Antibody Fv variants against Mini-ribonuclease 3

The target was Mini-ribonuclease 3 from Bacillota: MMDYRQINPLLLAYVGDAVFDLYVRAKLVKTMQLPVQELHKKATHYVRAAGQDAALQRLQSQLTETEAEIVRRGRNTKSRVPKNTGPAAYRRATGFEALLGWLYLTGQKARLEELLAQLAIGEEDEK

The starting antibody Fv, numbered sequentially along each chain, was: VH: QVQLVQSGAEVKKPGASVKVSCKASGYTRNGKLIHWVRQAPGQGLEWMGYINPYAGTKKYNEKFRGKATMTSDTSASTAYMELSSLRSDDTAVYYCARHSPKHNAFGYWGQGTTVTVSS VL: DIVMTQSPSTLSASVGDRVTITCKASQDVNNQLAWYQQKPGKAPKLLISDATSKASGVPSRFSGSGSGTEFTLTISSLQPDDFATYFCQQYGANTWTFGQGTKLEIK

Backbone model:
């Protein structure tokens, strides 16, 4: 199994970005009957840094010690923060993506799906 | 609408065990956590742990490890909590609960199951 | 790990009063705090999530404020339906921890 300590967290996040984007798009297509342009707008809400930060907050207390360390390494990696995103939210989003990238690259698909299933993508808010 | 329906009240003697059920209905999806929360008479709320009814993953509050055993039946969308070696201080209302869609607060609660332990 | 301390434990008030309940966390929980209302014999009902966001159907007289370690639930004009016990809850760590509760009684 690949050692996460030996891989740049930004490379893990690079993969995780694609993993999450795919999951969000697939989930929205399955739950909504909308034109592609409208689905793209909804997907952007979830995949942008603020949406990823919210996803991490949802999952944080379910993470194993190893998973939490991967998130922490990704959060602490120095990178350019987009102008219209808060630095803390962006760094937490990078940690989230690094976790997803790690789970994907190490073949932990069942765990990846377990965590992603906790998110409310395309789901109605509580009444 | 999501609903959590729990099994009925139980009266038990010390030393016995009890198994409380929680069935999720309405908007039910694989992989959503079910939490268990205890409330002793006149007392506050205590988180006991959670189970993922489809993955089988669990997390216990250490206070209840060994006392409570959480299980699930994936085909029935039902979570169970078994309390063993009952004592009078296990007398409480036991709730199941689920997260709201967008955050980790408990937006959905079962009606509660009263377990009374008396000689 | 995280201890949630509510004050006061009991509060007596009259219809129309403004009431305030405080919840303190032993560690920073960011905005990961909820408030619940519980009436006798009933399950708790979610009022506020993420410190300030009202749940669906919650009257406008309820508001939440705070972040980090100190949080407040305010009822701006108390109604007869509001006499109940209130709990705060943190969900920002590896556990879910409730405050001990505040019983709001009619004066």
């Amino acid at each position: 199994m690949m050692d996460y300590r030996q891989i740049n967290p930004l490379l893990l996040a690079y993969v995780g970005d694609a993993v999450f984007d795919l999951y969000v798009r697939a989930k929205l297509v399955k739950t909504m009957q909308l034109p592609v342009q409208e689905l793209h707008k909804k997907a952007t809400h979830y995949v942008r840094a603020a949406g990823q930060d919210a996803a991490l907050q949802r999952l944080q207390s379910q993470l194993t010690e190893t998973e939490a360390e991967i998130v922490r390494r990704g959060r602490n990696t120095k990178s350019r923060v987009p102008k219209n995103t808060g630095p803390a939210a962006y760094r937490r989003a990078t940690g989230f993506e690094a976790l997803l990238g790690w789970l994907y690259l190490t073949g932990q698909k069942a765990r990846l799906e377990e965590l992603l299933a906790q998110l409310a993508i395309g789901e109605e808010d509580e009444k | 609408q999501v609903q959590l329906v729990q099994s009925g009240a139980e009266v038990k003697k010390p030393g016995a065990s009890v198994k409380v059920s929680c069935k999720a209905s309405g908007y039910t999806r694989n992989g959503k956590l079910i939490h268990w929360v205890r409330q002793a008479p006149g007392q506050g709320l205590e988180w006991m742990g959670y189970i993922n009814p489809y993955a089988g993953t669990k997390k216990y509050n250490e206070k209840f490890r060994g006392k409570a055993t959480m299980t699930s039946d994936t085909s029935a969308s039902t979570a169970y909590m078994e309390l063993s070696s009952l004592r009078s201080d296990d007398t409480a209302v036991y709730y199941c609960a689920r997260h709201s869609p967008k955050h980790n607060a408990f937006g959905y609660w079962g009606q509660g199951t009263t377990v009374t332990v008396s000689s | 790990d995280i201890v949630m301390t509510q004050s006061p434990s009991t509060l007596s008030a009259s219809v129309g009063d403004r009431v305030t309940i405080t919840c303190k966390a032993s560690q920073d929980v960011n905005n990961q705090l909820a408030w619940y209302q519980q009436k006798p014999g009933k399950a708790p009902k979610l009022l506020i999530s993420d410190a300030t966001s009202k749940a669906s159907g919650v009257p406008s007289r309820f508001s939440g404020s705070g972040s980090g370690t100190e949080f407040t639930l305010t009822i701006s004009s108390l109604q007869p339906d509001d006499f109940a016990t209130y709990f705060c809850q943190q969900y920002g760590a590896n556990t879910w921890t409730f405050g001990q509760g505040t019983k709001l009684e009619i004066k």

All structures and effects described here were computed from models of the interface, and none was measured by experiment.

The first design combined heavy-chain p.Arg29Phe/light-chain p.Asn94Ala. The predicted verdict was greatly reduced binding relative to the start. Heavy-chain Arg29, in CDR-H1, had made no stable contact with the target, and light-chain Asn94, in CDR-L3, had only grazed target Gln60 and Ser61. Both mutations traded polar side chains for nonpolar ones, but the variant could not be placed reliably on the target, and such faint contacts did not explain the loss. The starting design remained the current lead.

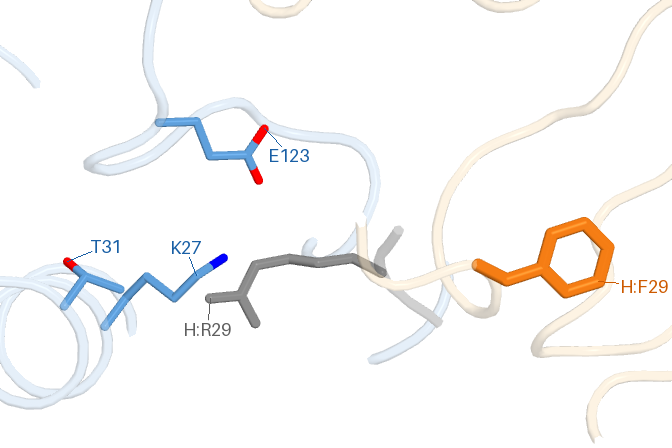
Heavy-chain p.Arg29Phe is laid onto the earlier pose near target Lys27, Thr31 and Glu123, with the old side chain in gray, the new one in orange and target residues in blue. Dashes in these pictures mark polar contacts in a single prediction; the discussion ignores those that don't recur across predictions.

The design carrying heavy-chain p.Thr57His/p.Ser100Asp was annotated as affinity-lowering in the prediction and was set aside. In CDR-H2, Thr57 had lain against target Glu114 and hydrogen-bonded to it, while the backbone of Ser100, in CDR-H3, had bonded to target Arg58. No dependable model of the new complex emerged. A bulky imidazole may have been unable to reproduce the close fit of the threonine hydroxyl, although the effects of the two mutations could not be separated.

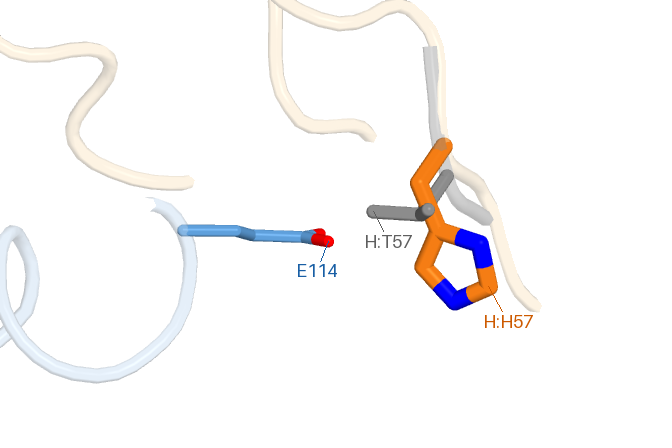
Heavy-chain p.Thr57His is laid onto the earlier pose beside target Glu114.

For the heavy-chain p.Tyr27Arg/p.Tyr50Gln design, predicted binding to the target deteriorated sharply. Tyr27 of CDR-H1 had no lasting partner on the target, whereas Tyr50 of CDR-H2 had rested against target Gln62. An aromatic ring offers a broad face to a glutamine side chain, and losing that face was a plausible cause. The variant's position was uncertain, however, and Arg27 may also have contributed. Neither mutation was kept.

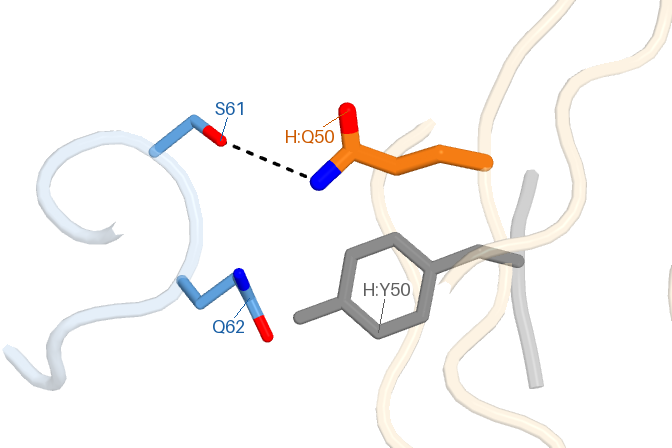
Heavy-chain p.Tyr50Gln is shown with target Ser61 and Gln62.

Heavy-chain p.Ser100Ile was compared with the current lead, and the computed outcome was positive for binding. Ile100 preserved the backbone hydrogen bond to target Arg58, which did not require the serine hydroxyl. Further along CDR-H3, a backbone bond to the same arginine passed from His103 to Lys102. The branched hydrophobic side chain may therefore have helped by adjusting the shape of the loop, since it gained no contact of its own. This design became the current lead.

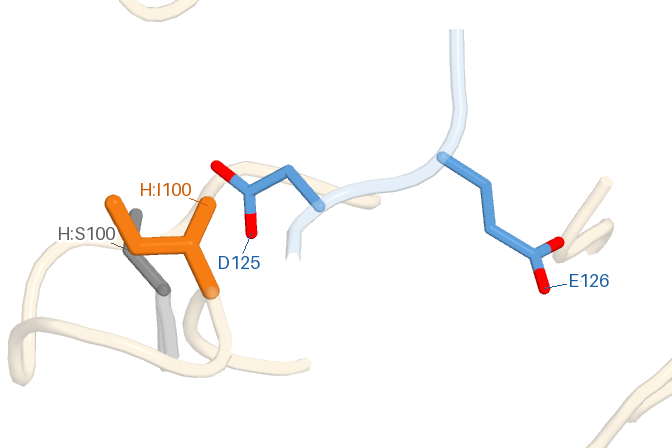
Heavy-chain p.Ser100Ile is shown with target Asp125 and Glu126.

The modelled verdict on heavy-chain p.Tyr27Phe/p.Leu33Ile, both in CDR-H1, was much weaker binding. In the current lead, Tyr27 lightly brushed target Glu126, and Leu33 nestled against target Gln62 and Gln118. The variant gave no trustworthy binding geometry and was dropped. Isoleucine matches leucine in size but branches closer to the backbone, which might have spoiled the fit against the glutamines. A cost from removing the Tyr27 hydroxyl could not be excluded.

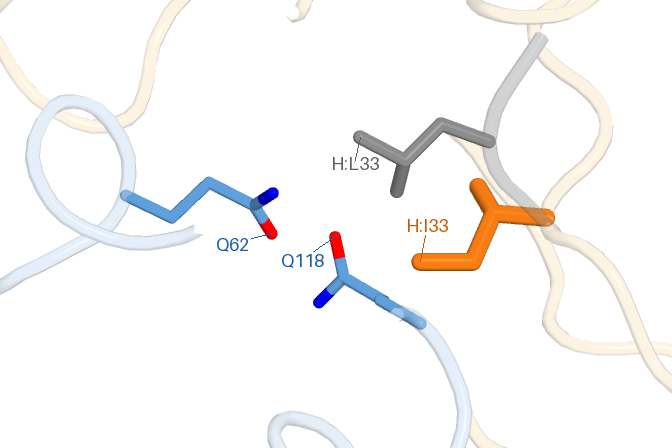
Heavy-chain p.Leu33Ile is shown with target Gln62 and Gln118.

The heavy-chain p.Leu33Ala/light-chain p.Asn94Ser design was annotated computationally as strongly affinity-lowering. Heavy-chain Leu33 had contacted target Gln62 and Gln118, and light-chain Asn94 had, in the current lead, a backbone hydrogen bond to target Ser61. Serine can in principle keep a backbone bond, whereas alanine cannot fill the space of a leucine. Lost packing thus seemed the likelier cause, though the new contacts could not be resolved. The current lead stood.

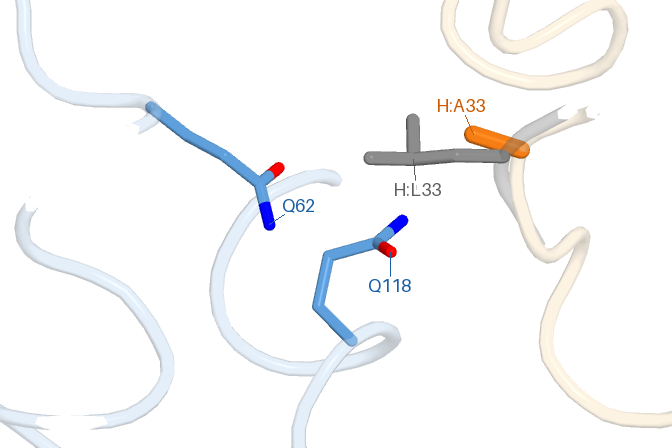
Heavy-chain p.Leu33Ala is laid onto the earlier pose beside target Gln62 and Gln118.

For the heavy-chain p.Tyr108Met design, binding was expected to deteriorate severely. Tyr108, at the end of CDR-H3, had made only glancing contact with target Glu126, too little to account for the result, and the methionine variant had no well-defined orientation on the target. The rigid ring may have supported the base of the loop in a way that a flexible thioether could not. Tyrosine was retained.

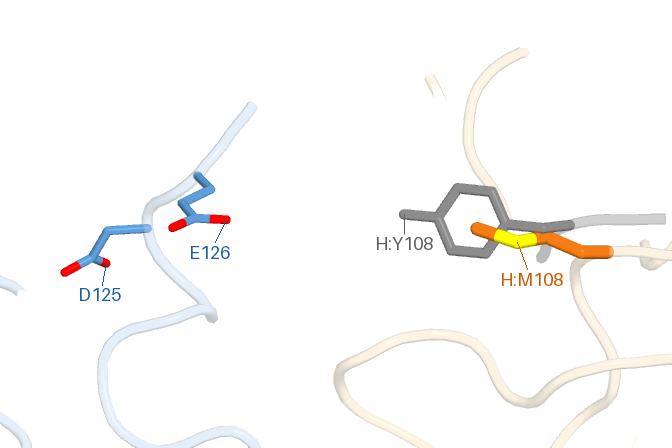
Heavy-chain p.Tyr108Met is shown with target Asp125 and Glu126.

Computed against the current lead, heavy-chain p.Tyr50His was strongly negative for binding and was not adopted. Tyr50 had leaned on target Gln62, and with histidine in its place the complex could not be modelled with confidence. This single mutation showed that the CDR-H2 position was sensitive in its own right. Aromatic character alone was apparently insufficient, perhaps because the smaller, more polar imidazole would cover less of the glutamine.

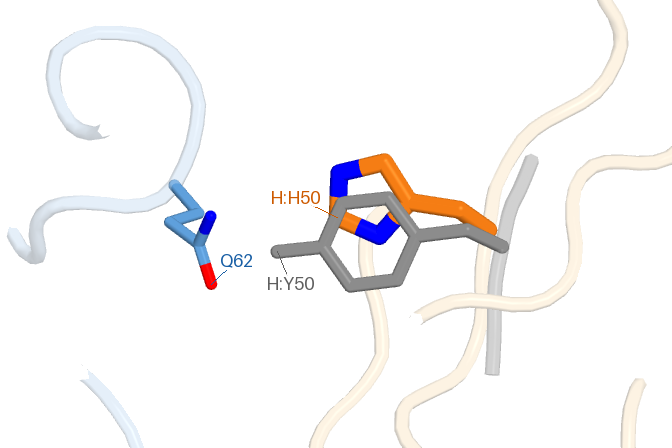
Heavy-chain p.Tyr50His is shown with target Gln62.

The predicted verdict on heavy-chain p.Lys102Asp was essentially unchanged binding. Lys102 of CDR-H3 had bonded to target Arg58 through its backbone, while Asp102 only skimmed target Arg58 and Ala120. Heavy-chain His103 regained its backbone bond to that arginine. Heavy-chain Lys32 acquired a hydrogen bond to the backbone of target Gln118 but also came near the like charge of Arg58. These shifts may have offset one another, and the current lead kept its lysine.

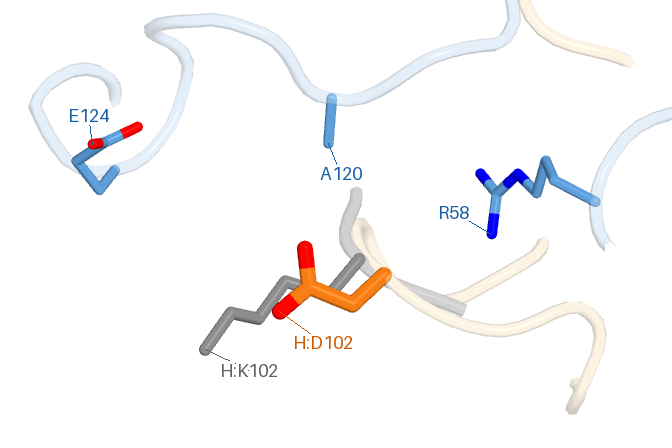
Heavy-chain p.Lys102Asp is shown with target Arg58, Ala120 and Glu124.

The design with heavy-chain p.Leu33Thr/light-chain p.Tyr91Glu was classed as greatly lowering predicted affinity. Threonine put a shorter, more polar side chain where the leucine had met target Gln62 and Gln118. Glutamate introduced a charge into CDR-L3, where the tyrosine had just reached target Ser61. Either poorer packing or a partly buried carboxylate could have been responsible, and no reliable structure was available to distinguish them. Both mutations were discarded.

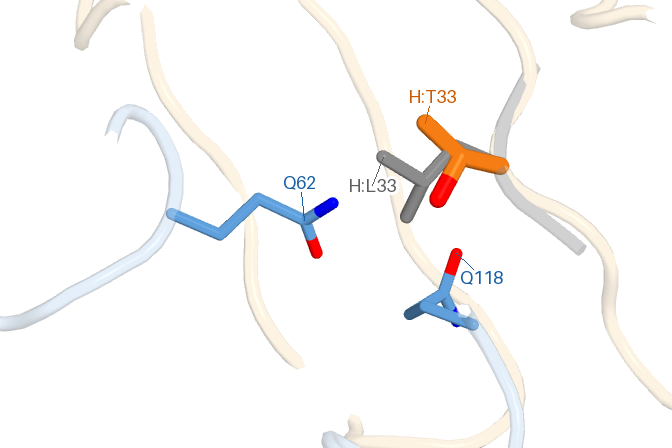
Heavy-chain p.Leu33Thr is laid onto the earlier pose beside target Gln62 and Gln118.

For the heavy-chain p.Tyr50Asn design, modelled binding fell steeply, leaving the current lead in place. A short amide replaced the ring that had lain against target Gln62, and the arrangement of the complex became uncertain. Together with the histidine and glutamine variants, this suggested that the site needed the large, flat surface of tyrosine, for which hydrogen-bonding ability was no substitute.

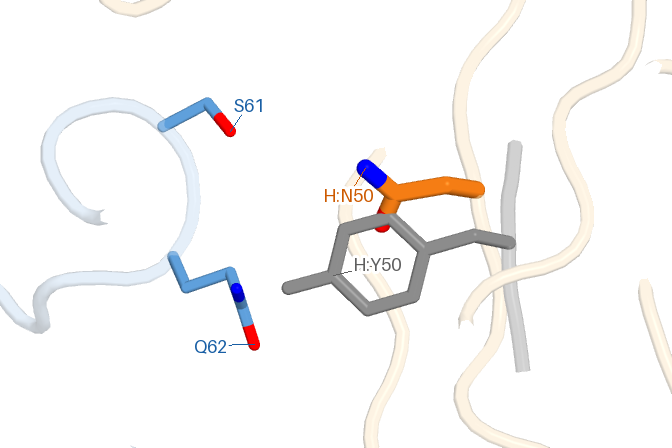
Heavy-chain p.Tyr50Asn is shown with target Ser61 and Gln62.

Set against the current lead, heavy-chain p.Pro101Thr gave a computed outcome that favored binding. Pro101 of CDR-H3 had made a backbone hydrogen bond to target Arg58. Thr101 kept it, settled against target Glu126 and bonded to that residue through both backbone and side chain. Threonine has an amide hydrogen and a hydroxyl that proline lacks, and these donors probably suited the acidic target loop.

Elsewhere, heavy-chain Arg98 formed a salt bridge with target Glu126, heavy-chain Lys102 bonded to the backbone of target Glu123, and light-chain Asn30 met target Gln57. Heavy-chain Ile100 lost its backbone bond to target Arg58. This design, carrying both Ile100 and Thr101, became the current lead.

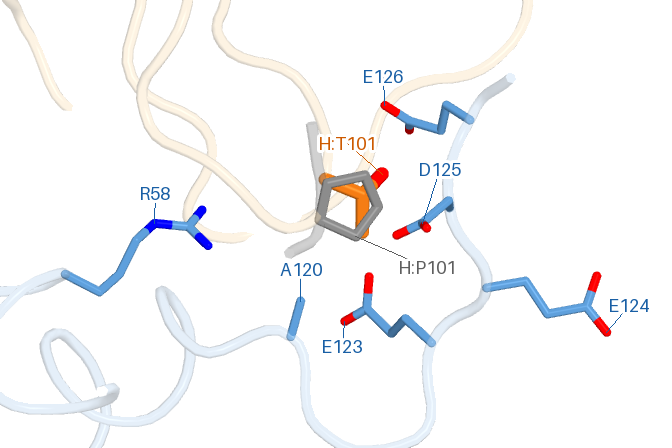
Heavy-chain p.Pro101Thr is shown with target Arg58, Ala120, Glu123, Glu124, Asp125 and Glu126.

The computed verdict on heavy-chain p.Lys102Ile/light-chain p.Ser56Glu was a large reduction in binding. By now heavy-chain Lys102 bonded to the backbones of target Ala120 and Glu123 and lay along Asp125, besides making its own backbone bond to target Arg58. Light-chain Ser56, in CDR-L2, had only marginal contact with target Lys127. The variant could not be positioned convincingly and was rejected. Removing an amine and adding a carboxylate near an acidic loop may both have been costly. Aspartate had been tolerated at heavy-chain position 102, but that was before the lysine had its present set of contacts.

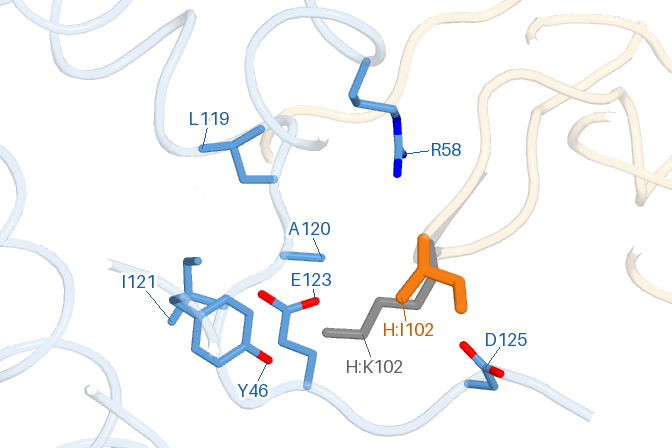
Heavy-chain p.Lys102Ile is shown with target residues including Tyr46, Arg58, Ala120, Glu123 and Asp125.

The heavy-chain p.Tyr27Trp/p.Ala105Gly design was annotated as strongly affinity-enhancing in the prediction. Neither position, in CDR-H1 and CDR-H3 respectively, held a persistent target contact before or after. The gains appeared elsewhere: heavy-chain His99 hydrogen-bonded to target Arg58, heavy-chain Lys102 pressed against target Ala120, and light-chain Ser56 met target Glu126. A larger ring within the antibody or the backbone freedom of glycine may have let the loops settle more closely, but neither mutation could be credited alone. Both were carried into the current lead.

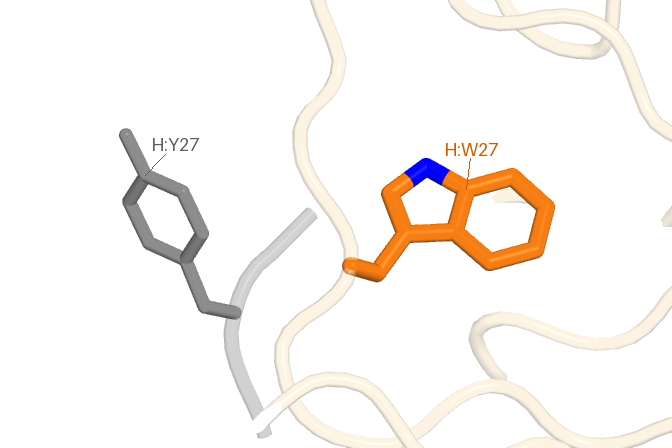
Heavy-chain p.Tyr27Trp is shown with the old binder laid onto the new pose and no target residue near enough to be drawn.

For the heavy-chain p.Ala55Asp design, binding was predicted to deteriorate greatly. The methyl group of Ala55, in CDR-H2, had sat against target Glu114. Although the variant yielded no secure model, aspartate would have brought extra bulk and a negative charge next to that glutamate, making repulsion or crowding a reasonable explanation. Alanine was retained.

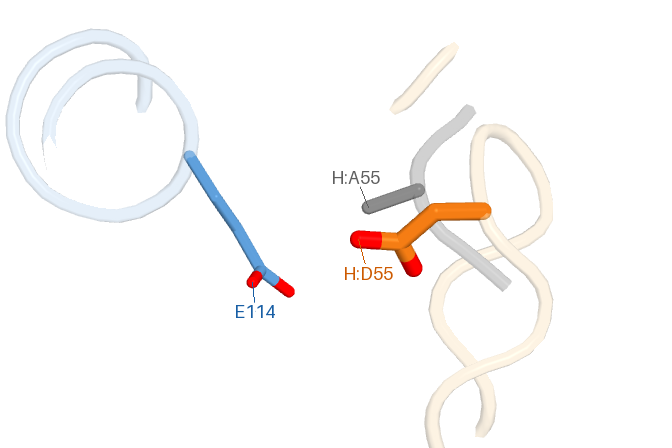
Heavy-chain p.Ala55Asp is laid onto the earlier pose beside target Glu114.

Light-chain p.Gln32Asp was weighed against the current lead, and the computed outcome was strongly negative for binding. Gln32 of CDR-L1 had lain alongside target Gln57, and the contacts of its replacement could not be established. Aspartate may have been too short to maintain the packing, and its charge would be costly to shield from water. The mutation was not kept.

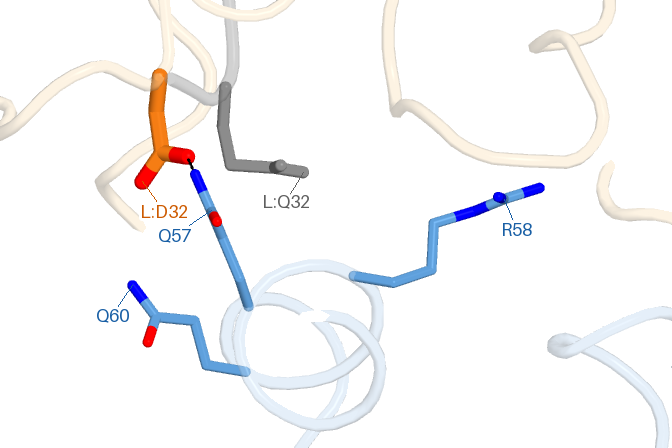
Light-chain p.Gln32Asp is shown with target Gln57, Arg58 and Gln60.

The best design overall carried heavy-chain p.Tyr27Trp/p.Ser100Ile/p.Pro101Thr/p.Ala105Gly with an unchanged light chain. It was predicted to bind far better than the start, and its interface was modelled with confidence.

Its sequence was: VH: QVQLVQSGAEVKKPGASVKVSCKASGWTRNGKLIHWVRQAPGQGLEWMGYINPYAGTKKYNEKFRGKATMTSDTSASTAYMELSSLRSDDTAVYYCARHITKHNGFGYWGQGTTVTVSS VL: DIVMTQSPSTLSASVGDRVTITCKASQDVNNQLAWYQQKPGKAPKLLISDATSKASGVPSRFSGSGSGTEFTLTISSLQPDDFATYFCQQYGANTWTFGQGTKLEIK

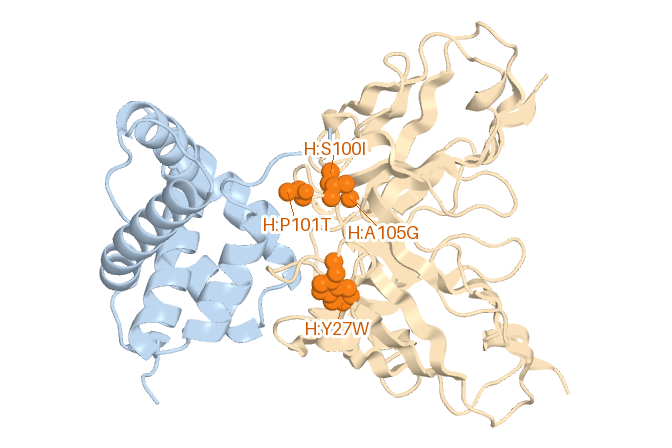
The whole final complex is shown with the target in pale blue, the binder in pale orange and the side chains that differ from the start as orange spheres.

The predictions favored a binder whose CDR-H3 engaged both Arg58, on a target helix, and the acidic target loop from Glu123 to Glu126. In the heavy chain, His99 and Asn104 hydrogen-bonded to the arginine, as did the backbones of Thr101 and Lys102. Target Glu126 was met by hydrophobic Ile100, the small hydroxyl-bearing Thr101 and aromatic Tyr108, while heavy-chain Lys32 and Lys102 supplied positive partners for target Glu123 and Asp125. Heavy-chain Trp27 and Gly105 were favored as a pair, apparently for indirect reasons.

Along the target helices, the models favored close packing by mostly uncharged side chains. In the heavy chain, these were Leu33 against target Gln118, the full ring of Tyr50 against target Gln62, and small Ala55 with the hydrogen-bonding Asn52 and Thr57 around target Glu114. Light-chain Asn30 and Gln32 covered target Gln57, and light-chain Tyr91 and Trp96 joined heavy-chain Lys59 at target Ser61.

The predictions argued against smaller polar residues at heavy-chain position 50, methionine at heavy-chain position 108, and aspartate at heavy-chain position 55 or light-chain position 32. They also cautioned against replacing heavy-chain Leu33, Thr57 or the fully engaged Lys102, although that evidence came only from paired mutations.